User: The target is ribosomal protein S18-alanine N-acetyltransferase from Actinomycetota.

Target sequence: MTPPLEIRRLTYADLPQVIAVERRAFGTPWSLAMFVLELSKPSGICLAAVREGRIVGYLVCSRYDVVWHVMNVAVDDRLLRGGIATALIERLFSIADGPGERYTLEVRTSNEAAIKLYERFGFRAAGRRQGYYHDNREDAVIMWRVAEEGAPGSAPPPENRAGTAETGAGTAG

Starting nanobody, numbered sequentially along the chain: QVQLQESGGGLVQAGGSLRLSCAASGSIDSNYKVTWYRQAPGKQREWVATMSASGRTGYASSVEGRFTLSRDNAKNTVYLQMNSLKPEDTAVYYCNLVDVNGKYWGQGTQVTVSS

All structures and binding effects here are computed by a model, not measured.

What happens with K33I? The binder's K33, in CDR1, hydrogen-bonds to the backbone of target S94.

Expert: Computed binding goes down sharply, and the model cannot place the binder reliably. Isoleucine's side chain cannot donate a hydrogen bond, so an anchor is probably lost.

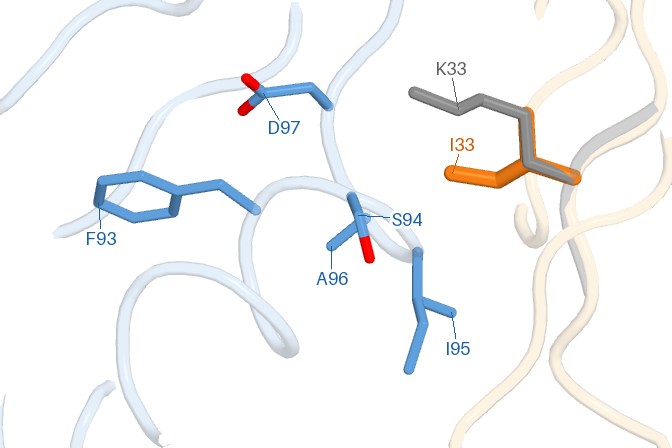
K33I overlaid on the parent's pose near target F93 to D97, with the old side chain gray, the new orange and target residues blue. The close-ups each come from a single predicted structure, whose polar contacts are dashed; the description keeps to bonds found in a majority of the models.

User: What about Y32E, T50S and G58S together? The old residues graze target I95, P152 and P99, respectively.

Expert: Predicted binding is essentially unchanged, so the parent sequence stays. Binder S58 rests against target P99, while binder K33 switches its bond from target S94 to D97. The rearrangements may balance out.

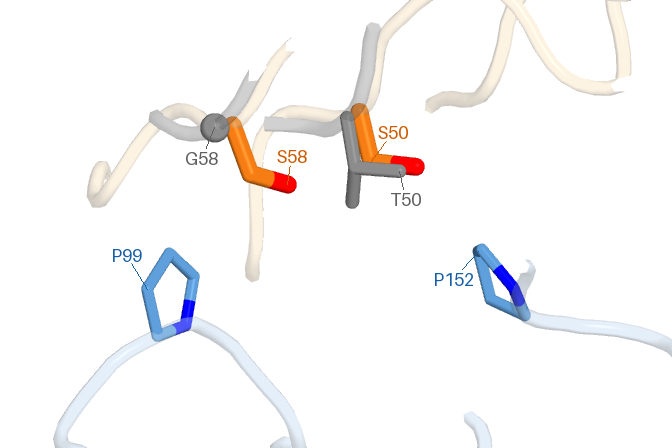
G58S and T50S with target P99 and P152.

User: And I28V, R56S and K103E? I28 has no lasting contact, and K103 brushes target S94. R56, in CDR2, bonds to target G100's backbone and salt-bridges target E101, but lies near the target's positive R63.

Expert: Computed binding holds about level, and none is kept. Binder V28 and E103 make no steady contact, while S56 hydrogen-bonds to target E101, suggesting that a small polar residue can stand in for arginine.

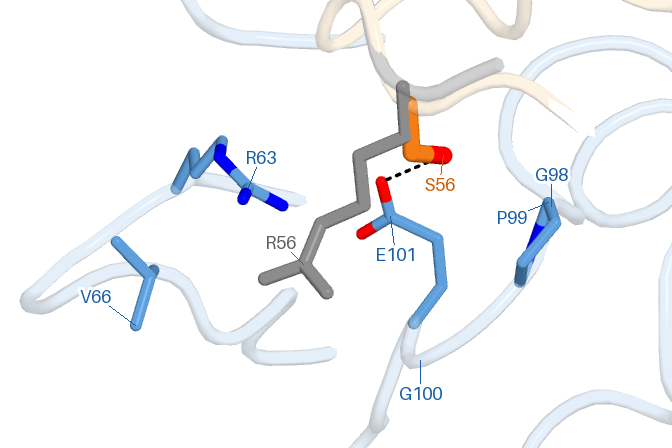
R56S with target R63, G100 and E101.

User: How do T35W and R56F fare? T35 has no regular partner, while R56 holds target G100 and E101.

Expert: Predicted binding is greatly reduced. The pose shifts, binder W35 finds no partner, and F56 lies against the same target loop without hydrogen bonds. Either the lost polar contacts or the added bulk could be responsible.

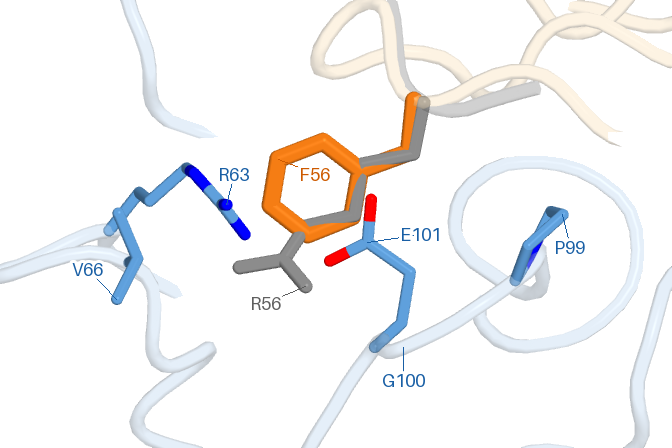
R56F with target R63, G100 and E101.

User: What of Y32L, K33L and R56K? Y32 skims target I95, K33 bonds to target S94, and R56 pairs with target E101.

Expert: This variant is far less likely to bind, by the model, and has no dependable pose. Losing K33 is a plausible cause, given K33I, but this trial does not isolate it.

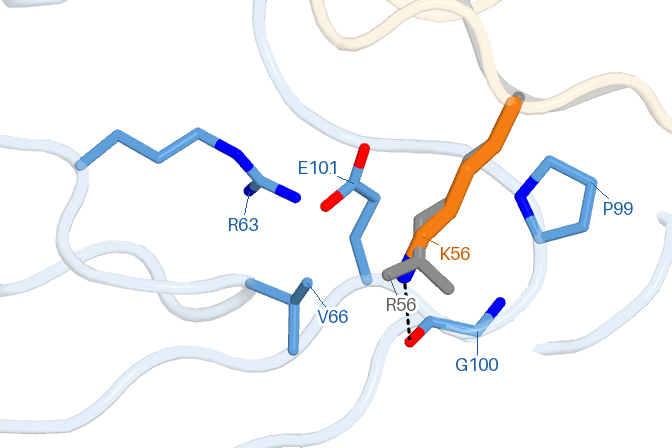
R56K with target R63, G100 and E101.

User: Suppose the substitutions are S54Y and R56E. Both old residues hydrogen-bond to target E101, and S54 also touches target R63.

Expert: Computed binding goes down steeply, with no clear placement. Tyrosine may crowd the site, and glutamate may repel target E101.

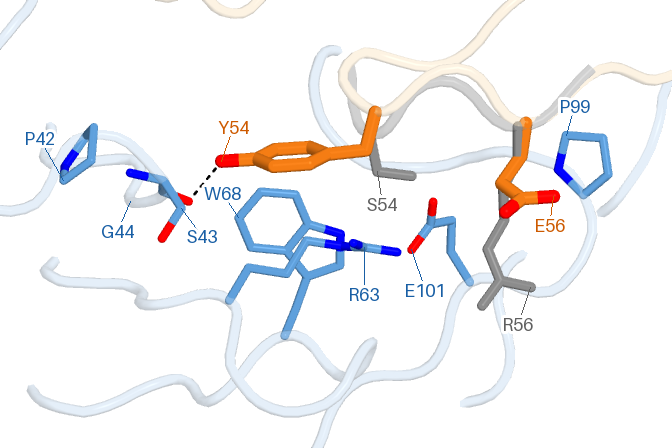
R56E and S54Y with target R63, W68 and E101.

User: What about D29W, N31S and R56Y? D29 salt-bridges target R9, N31 contacts target G44 and I45, and R56 bonds to target G100 and E101.

Expert: Predicted binding is much reduced. Binder W29 and Y56 still touch those partners but form no salt bridges, and S31 makes only glancing contacts. Aromatic packing apparently cannot replace the polar interactions.

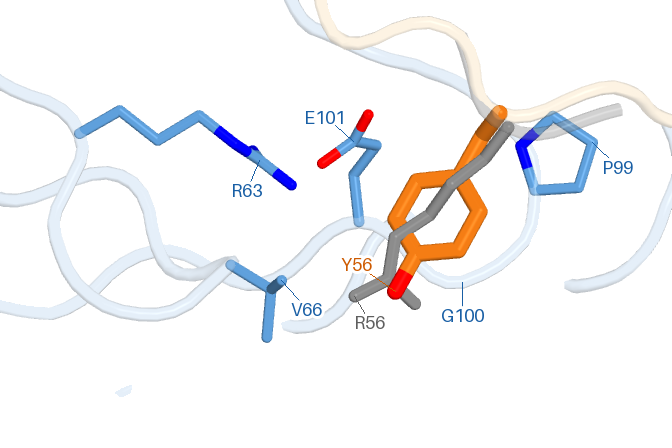
R56Y with target R63, G100 and E101.

User: And S30Y, S54R and N101E? S30 grazes target P42, S54 contacts target R63 and E101, and N101, in CDR3, bonds to target R9's backbone.

Expert: Computed binding goes down. Binder Y30 meets target P42 and S43, and the new glutamate salt-bridges target R9. However, binder R54 loses the bond to target E101 and puts positive charge beside target R63, which may outweigh those gains.

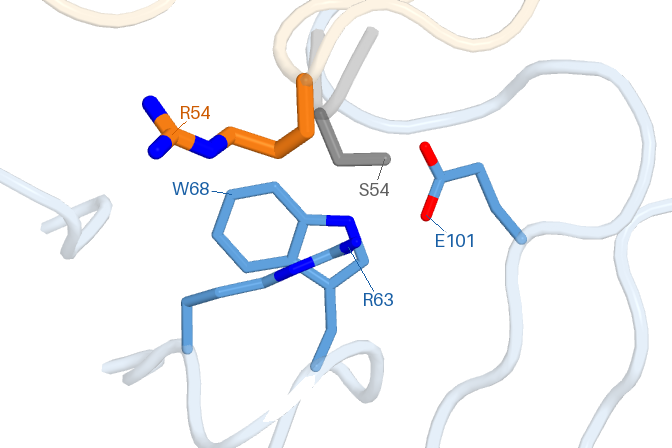
S54R with target R63, W68 and E101.

User: What does K103D do alone? This CDR3 lysine only brushes target S94.

Expert: Predicted binding is improved, and this becomes the parent sequence. The pose shifts, binder D103 makes a backbone hydrogen bond to target R161, and binder K33 adds a bond to target D97. A negative residue probably suits the arginine's surroundings better, although no salt bridge appears.

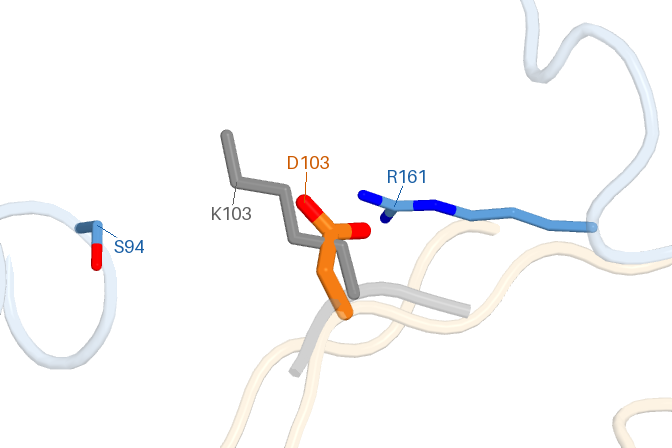
K103D with target S94 and R161.

User: On that parent, what about R56S and V100A? R56 now touches target G100, E101 and the like-charged R102, while V100, in CDR3, sits against target R9 and I95.

Expert: Computed binding goes up, and both carry forward. In a shifted pose, binder S56 hydrogen-bonds to target E101, A100 keeps target R9 and makes a backbone bond to target R91, and binder A53 pairs backbones with target I95. Smaller side chains may ease the fit and relieve repulsion, though neither substitution can take sole credit.

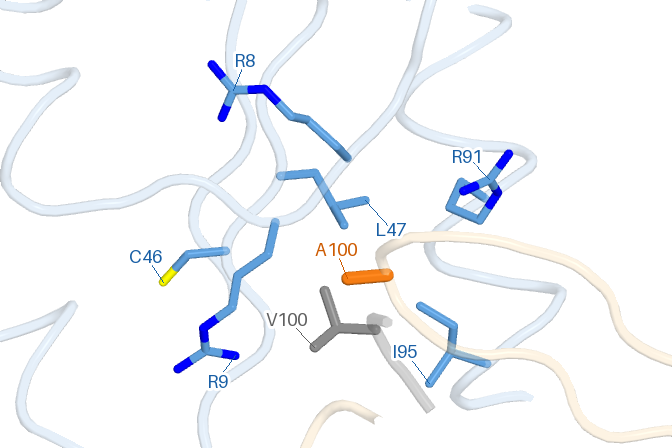
V100A with target R9, L47, R91 and I95.

User: How about A53P and N101Q? A53 has that backbone bond to target I95, and N101 bonds to target R9's backbone.

Expert: By the model, the variant is less likely to bind. Binder P53 nestles against target W68, I95 and A96, and Q101 touches target R9, but both hydrogen bonds vanish, which probably explains the drop. Proline has no backbone NH to donate.

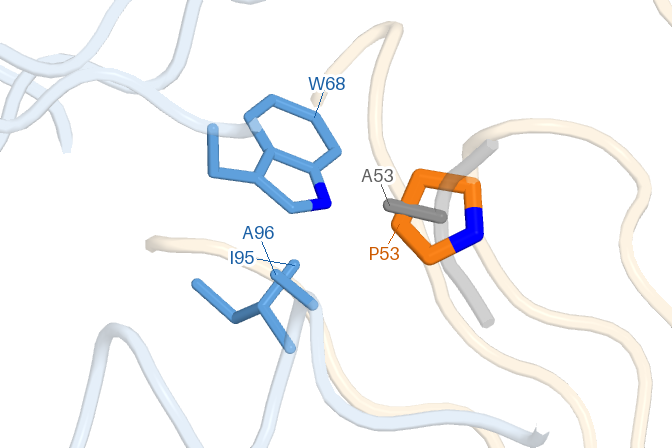
A53P with target W68, I95 and A96.

User: And G58L with A100W? G58 skims target P99, while A100 contacts target R9 and R91.

Expert: Predicted binding is severely reduced, and no trustworthy pose emerges. Tryptophan may be too large for a site that accepts valine and alanine, though the leucine could also contribute.

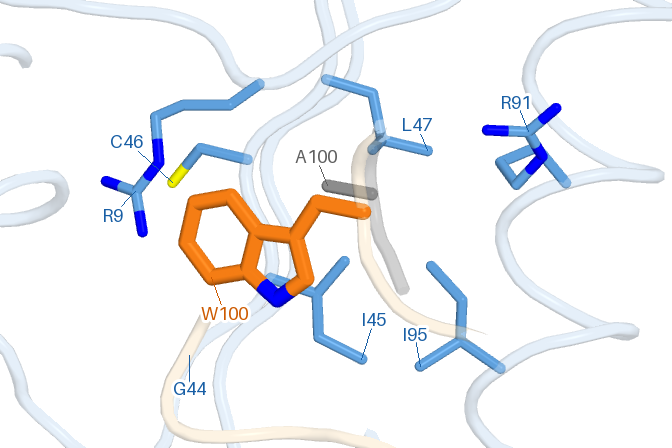
A100W with target R9, L47, R91 and I95.

User: What follows from N31L, S52A and S54G? N31 bonds to the backbones of target P42 and G44 and touches I45, while both serines bond to target E101.

Expert: Computed binding goes up, and all three join the parent sequence. The pose shifts, and binder L31 lies along target S43, G44 and I45, while A52 and G54 make only light contacts. Leucine's nonpolar packing and a slimmer CDR2 may compensate for the lost hydrogen bonds, but their effects cannot be separated.

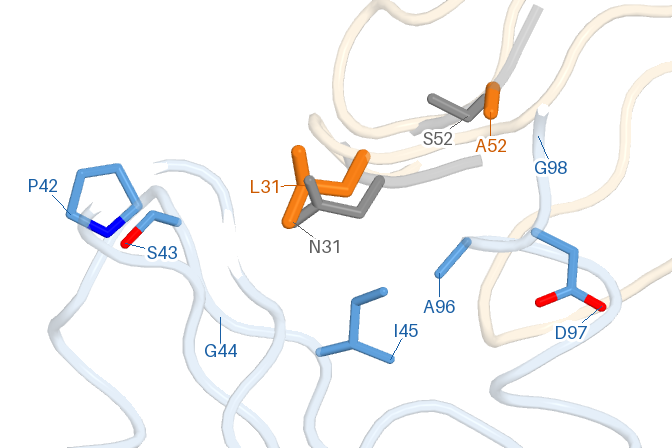
N31L and S52A with target P42 to I45 and A96 to G98.

User: What about T50L? This CDR2 threonine only grazes target P152.

Expert: Predicted binding is about unchanged, so T50 stays. Leucine brushes target D97 to P99, G150 and P152, apparently too lightly to matter.

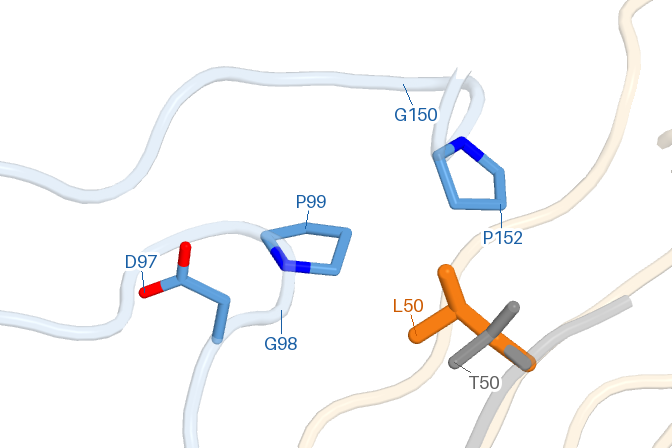
T50L with target D97 to P99, G150 and P152.

User: And T50V, from the same light contact with target P152?

Expert: The model finds it about as likely to bind, and the parent sequence stands. Valine settles against target P152 while binder K33 loses its packing against target S94, possibly an even trade.

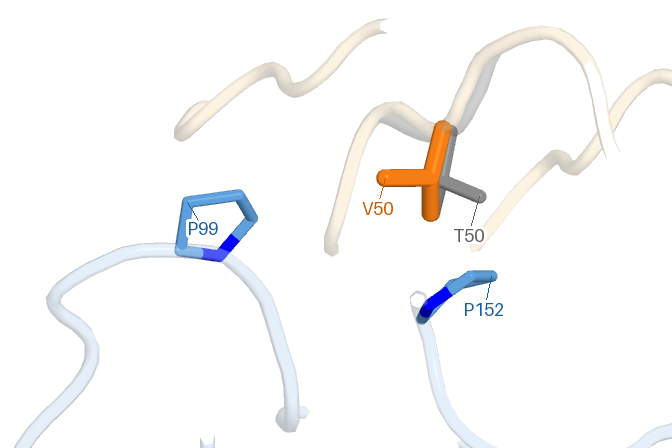
T50V with target P99 and P152.

User: Which design is best overall, and what does this target want?

Expert: The best carries N31L, S52A, S54G, R56S, V100A and K103D, and its predicted binding is greatly improved over the start.

Its sequence: QVQLQESGGGLVQAGGSLRLSCAASGSIDSLYKVTWYRQAPGKQREWVATMAAGGSTGYASSVEGRFTLSRDNAKNTVYLQMNSLKPEDTAVYYCNLVDANGDYWGQGTQVTVSS

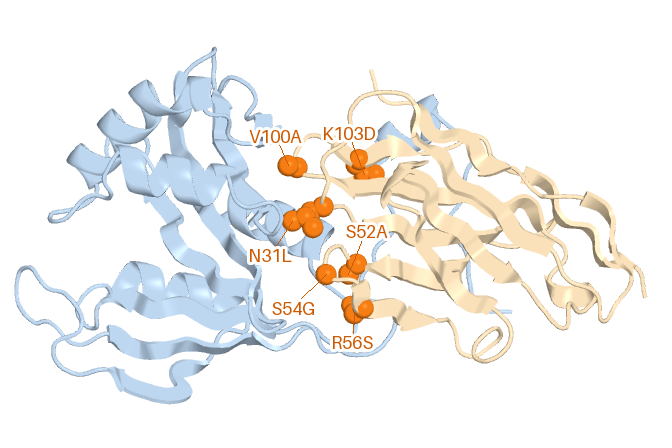
The final complex, with the target pale blue, the binder pale orange and changed side chains as orange spheres.

The predictions favor keeping the binder's polar anchors: K33 to the backbones of target S94 and D97, D29 to target R9, and N101 to that arginine's backbone. Of these, only K33 is tested alone. They also favor aspartate at binder position 103, although its bond to target R161 is absent from the final interface.

Small residues appear to suit binder positions 52, 53, 54, 56 and 100, with A53 bonding to target I95, S56 to target E101 and A100 to target R91. Larger side chains supply packing elsewhere: binder L31 along target S43 to I45, and framework R45, W47 and W105 against the target's G150 to R161 stretch. Binder position 50 tolerates several residues without clear gain.

The predictions disfavor a nonpolar replacement for binder K33. From combined substitutions, and so less certainly, they also disfavor aromatics at binder positions 29, 35, 54, 56 and 100, arginine at 54, glutamate at 56 and proline at 53.